Biochemist: The surface this minibinder covers on cellulose synthase operon protein D, from Acetobacteraceae, takes in several strands and the loops and helices around them.

The target's sequence is: MTIFEKKPDFTLFLQTLSWEIDDQVGIEVRNELLREVGRGMGTRIMPPPCQTVDKLQIELNALLALIGWGTVTLELLSEDQSLRIVHENLPQVGSAGEPSGTWLAPVLEGLYGRWVTSQAGAFGDYVVTRDVDAEDLNAVPRQTIIMYMRVRSSAT

The starting binder is: SISLQDFYLVLFENYIPKMPPADREKTLRLIGEYNAAKAAPGGDLVRANAVLAELAAFMREFFRRVREARDNSPEGLAKAARRRR

How do they meet?

Structural biologist: The binder's first helix lies across a largely hydrophobic patch, while its third helix reaches neighbouring loops. Every structure and binding outcome here is computed rather than measured.

Biochemist: Does Phe7Ile in the binder weaken binding?

Structural biologist: No, it is predicted to strengthen it. In the first helix, Phe7 touches the target's Val53, Leu76, Leu83 and Val116. Isoleucine keeps only Val53 and Leu76, so the benefit may come from a compact hydrophobic side chain fitting more comfortably. This variant becomes the running best.

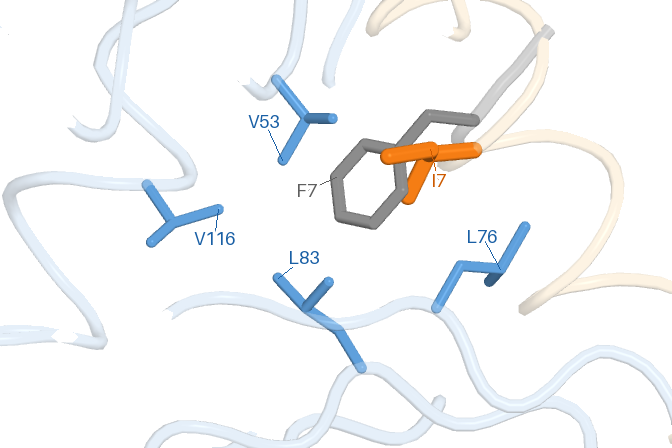
Phe7Ile, with the old side chain gray, the new one orange, and target Val53, Leu76, Leu83 and Val116 blue. The close-ups each come from a single predicted structure, whose polar contacts are dashed; the text follows the consensus of the predictions, so the two can differ.

Biochemist: Is binding preserved when Leu11Gln is added?

Structural biologist: No, predicted binding is reduced. Leu11, a turn further along, rests against target Gln81, Ser82, Leu83, Tyr126 and Met149. Glutamine loses Gln81 and Leu83, and its polar amide probably suits this partly greasy site poorly. Leucine stays.

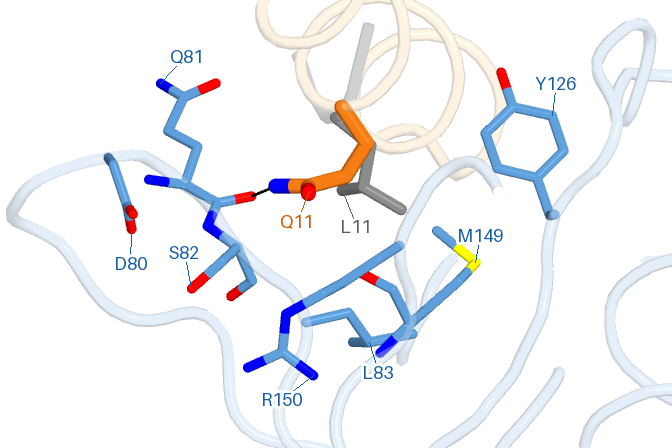
Leu11Gln among target residues including Gln81, Ser82, Leu83, Tyr126 and Met149.

Biochemist: Say we put Leu9Tyr into the binder. Gain, loss, or no real change?

Structural biologist: A predicted loss. Leu9, also in the first helix, leans on target Phe123, whereas tyrosine only grazes Phe123 and Tyr126. The bigger ring seems unable to settle as closely, so the running best keeps leucine.

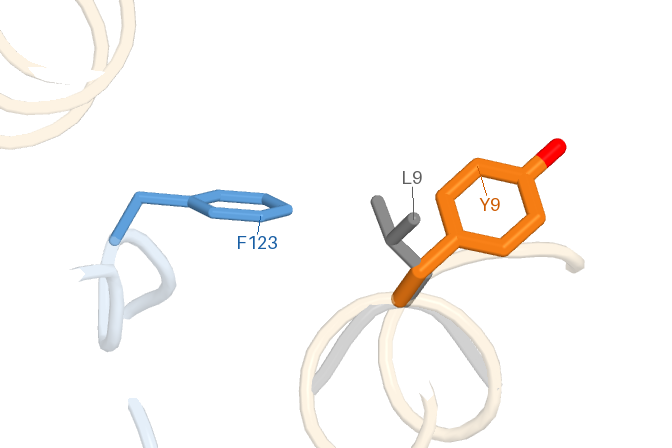
Leu9Tyr beside target Phe123.

Biochemist: Is Leu52Tyr favourable or unfavourable for binding?

Structural biologist: Favourable, by a large predicted margin. Leu52, in the binder's third helix, has no lasting contact with the target. Tyrosine lies against target Gly121 and Phe123 and hydrogen-bonds to the Gly121 backbone. Binder Arg60 also gains contact with that loop, touching Phe123 and bonding to the backbones of Ala120 and Ala122. Tyrosine's reach and hydroxyl plausibly help anchor the helix there. It joins Phe7Ile in the running best.

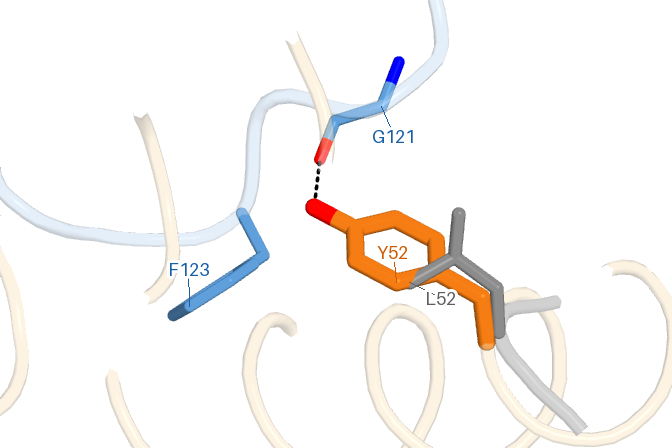
Leu52Tyr with target Gly121 and Phe123.

Biochemist: Suppose I say Asn14Gly would impair recognition of the target. True?

Structural biologist: Not true; modelled recognition stays steady. Asn14, in the first helix, touches and hydrogen-bonds to target Gln81. Glycine bonds to Gln81 through its backbone, which may make the side chain dispensable. The running best is unchanged.

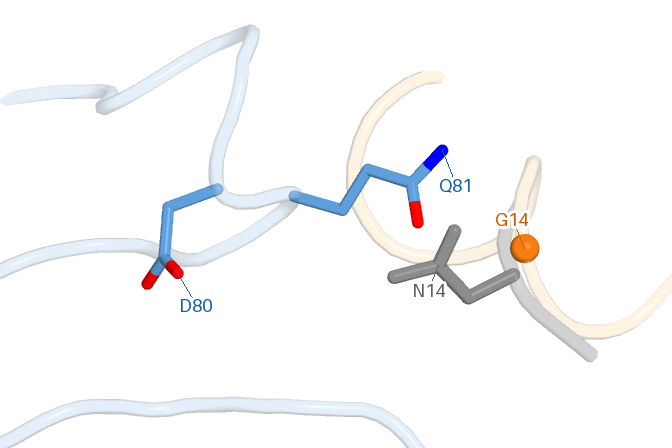
Asn14Gly near target Asp80 and Gln81.

Biochemist: Does Arg70Gln weaken binding?

Structural biologist: No, predicted binding looks unaffected. Arg70, in the third helix, forms a salt bridge with target Asp125 but also sits against the positively charged Arg152. Glutamine gives up both and touches target Ala155. Losing an attraction and a repulsion together may roughly cancel. Arginine remains.

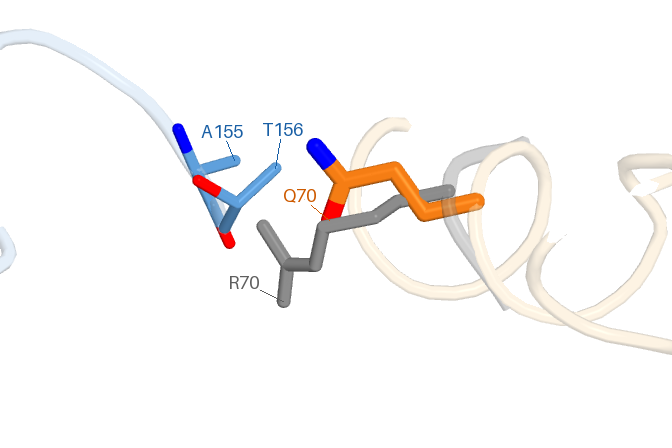
Arg70Gln near target Ala155 and Thr156, with the old binder laid onto the new pose.

Biochemist: Is binding preserved in the Tyr15Glu variant?

Structural biologist: Yes, essentially preserved in the prediction. Tyr15, in the first helix, touches target Val151. Glutamate keeps that contact, reaches target Ser153 and hydrogen-bonds to Ser154. The new bonds bring no clear advantage, perhaps because they replace bonds to water, and the substitution isn't carried forward.

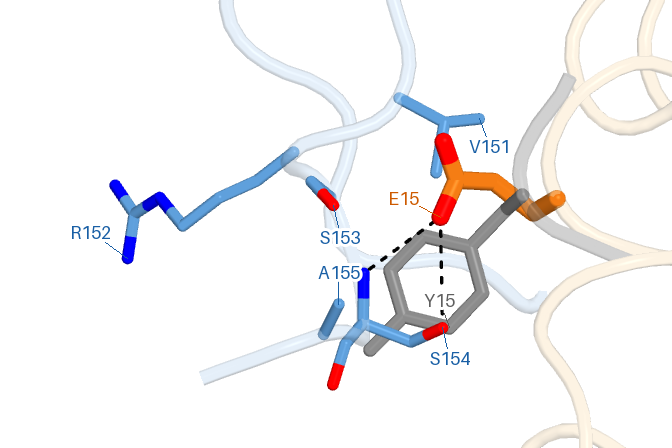
Tyr15Glu alongside the target stretch from Val151 to Ala155.

Biochemist: Say we introduce Val10Ile. Gain, loss, or no real change?

Structural biologist: No real change is expected. From the first helix, either side chain meets target Leu76 and Ser78, so the extra carbon apparently adds little. Valine stays.

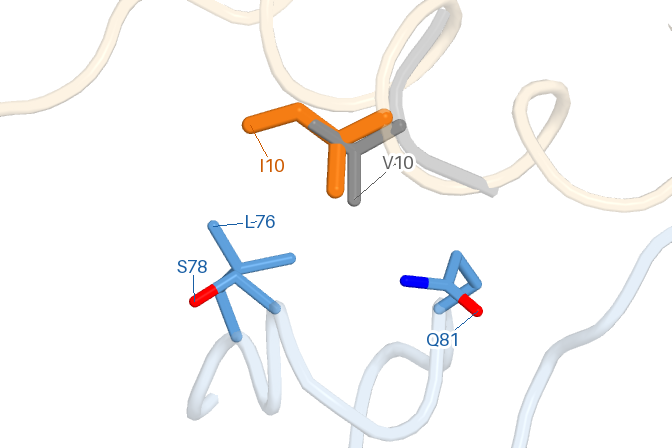
Val10Ile with target Leu76, Ser78 and Gln81.

Biochemist: Would you call Arg70Pro favourable or unfavourable?

Structural biologist: Neither; it looks neutral in the prediction. Proline drops both the salt bridge to target Asp125 and the like-charge encounter with Arg152, and finds no stable partner. Together with the glutamine variant, this suggests position 70 contributes little overall. It isn't adopted.

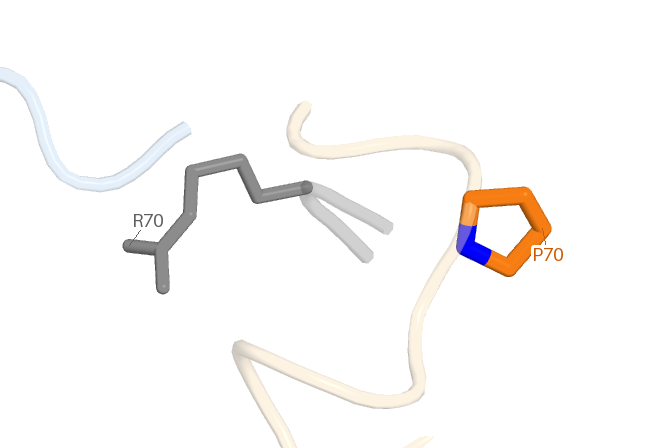
Arg70Pro, with the old binder laid onto the new pose and no target residue near enough to draw.

Biochemist: Ile2Thr would impair recognition: true or not?

Structural biologist: Not true; computed recognition holds steady. Ile2, in the binder's opening loop, touches target Leu76 and shares a backbone hydrogen bond with Val53. Threonine loses the Leu76 contact but keeps the bond, which may be the more important interaction. The running best retains isoleucine.

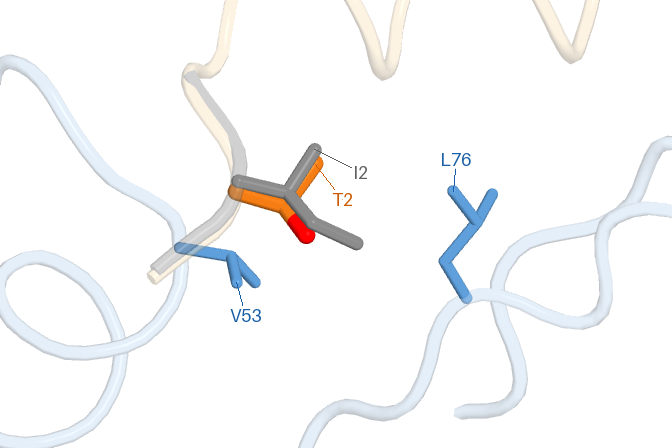
Ile2Thr next to target Val53 and Leu76.

Biochemist: Does Ile7Arg weaken binding?

Structural biologist: Yes, and the predicted loss is large. Binder Ile7 sits against target Val53 and Leu76. With arginine, the binder can't be placed reliably, so I can't describe new contacts. A long, charged side chain is presumably hard to bury in that hydrophobic patch. Isoleucine stays.

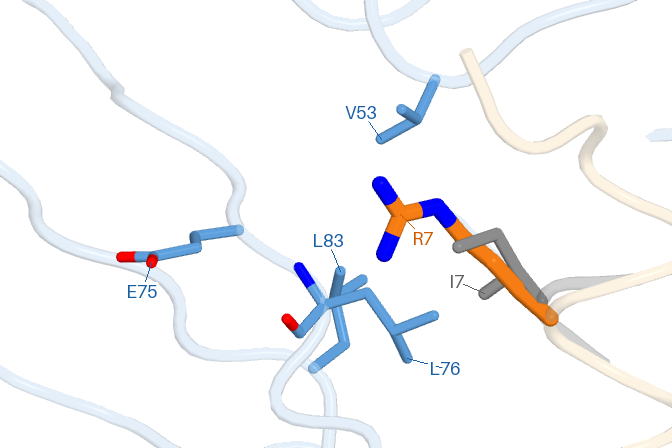
Ile7Arg laid onto the earlier design's pose, with target Val53, Glu75, Leu76 and Leu83.

Biochemist: Is binding preserved with Phe12Leu?

Structural biologist: Preserved and improved, the prediction says. Phe12, in the first helix, touches target Phe123 and Val151; leucine keeps only Phe123. Elsewhere, binder Ser1, Val10 and Ala56 pick up target Thr52, Gln81 and Phe123, respectively, while binder Tyr8 lets go of target Tyr126. The smaller side chain may let the helices seat better. Phe12Leu enters the running best.

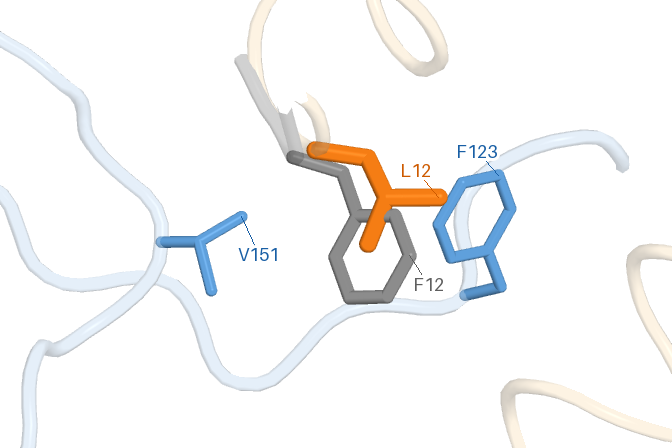
Phe12Leu with target Phe123 and Val151.

Biochemist: Say we build in Ile2Trp. Gain, loss, or no real change?

Structural biologist: No real change in predicted binding. Like isoleucine, tryptophan touches target Leu76 and makes the backbone bond to Val53. Side-chain size seems to matter little in this loop, and isoleucine is kept.

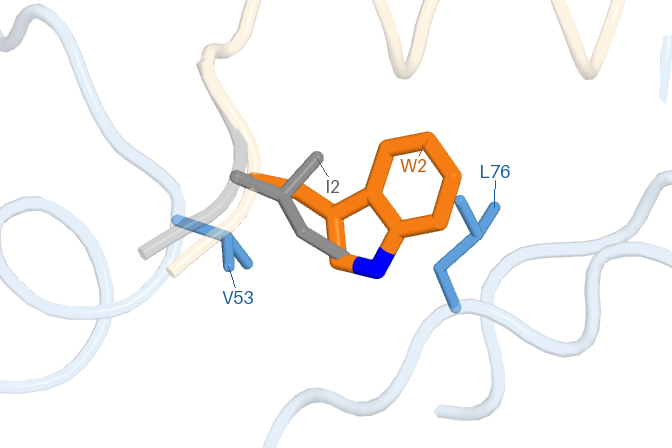
Ile2Trp beside target Val53 and Leu76.

Biochemist: Tell me whether Lys79Glu is favourable or unfavourable.

Structural biologist: Neither; it is computed to be neutral. Lys79, in the binder's fourth helix, forms a salt bridge with target Glu32, and glutamate puts like charges together instead. Those contacts don't explain the lack of a penalty. Lysine remains.

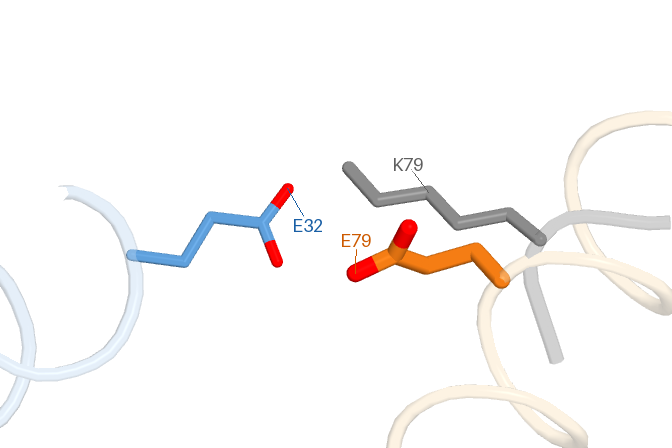
Lys79Glu near target Glu32.

Biochemist: Is it true that Lys79Thr would impair recognition?

Structural biologist: No, recognition is expected to stay level. Threonine loses the bridge to target Glu32 and makes no persistent contact of its own. Since removing and reversing the charge are both tolerated, that bridge probably adds little. The running best stands.

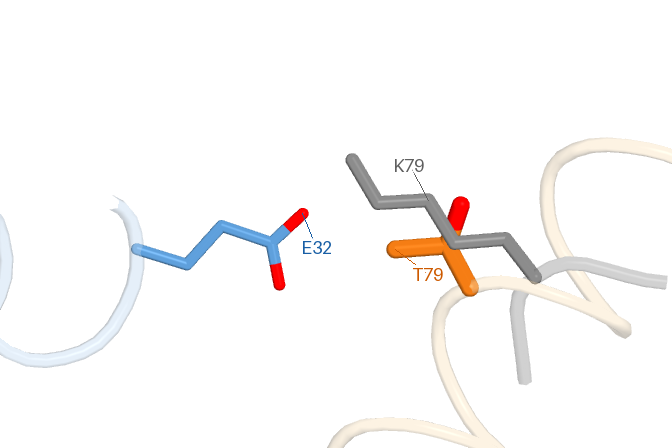
Lys79Thr with target Glu32.

Biochemist: Which variant ranks highest overall?

Structural biologist: Phe7Ile+Leu52Tyr+Phe12Leu. Its predicted binding is far better than the starting binder's, and its interface is modelled with confidence.

Its sequence is: SISLQDIYLVLLENYIPKMPPADREKTLRLIGEYNAAKAAPGGDLVRANAVYAELAAFMREFFRRVREARDNSPEGLAKAARRRR

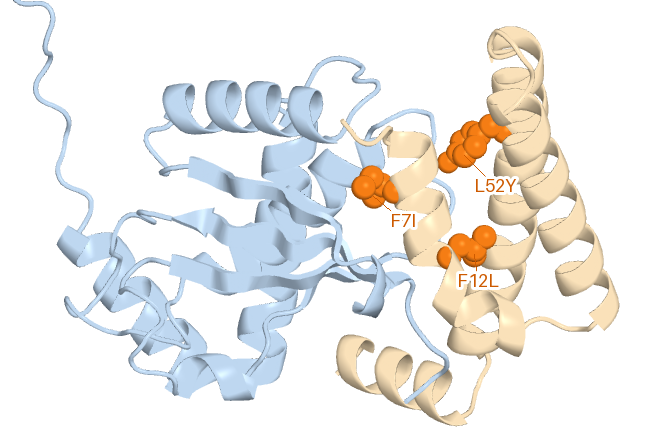
The whole complex, target pale blue and binder pale orange, with the Phe7Ile+Leu52Tyr+Phe12Leu side chains as orange spheres.

Biochemist: So what does this target want from a binder?

Structural biologist: The predictions favour medium-sized aliphatic side chains along the binder's first helix: isoleucine at 7 against target Val53 and Leu76, leucine at 11 against Leu83, Tyr126 and Met149, and leucines at 9 and 12 against Phe123. Binder Leu4 and Tyr8 also sit in this interface, though no variant tests them.

On the third helix, they favour tyrosine at 52, bonding to the backbone of target Gly121. Together with binder Ala56, Met59, Arg60 and Phe63, it helps surround target Phe123, where the two helices converge.

They argue against arginine at binder position 7 most strongly, and also against glutamine at 11 and the aromatic rings seen at 7, 9 and 12. Positions 2, 10, 14, 15, 70 and 79 tolerate the substitutions tried without a predicted gain. Hydrophobic fit and a hold on the target's Phe123 loop appear to count for more than the outlying salt bridges.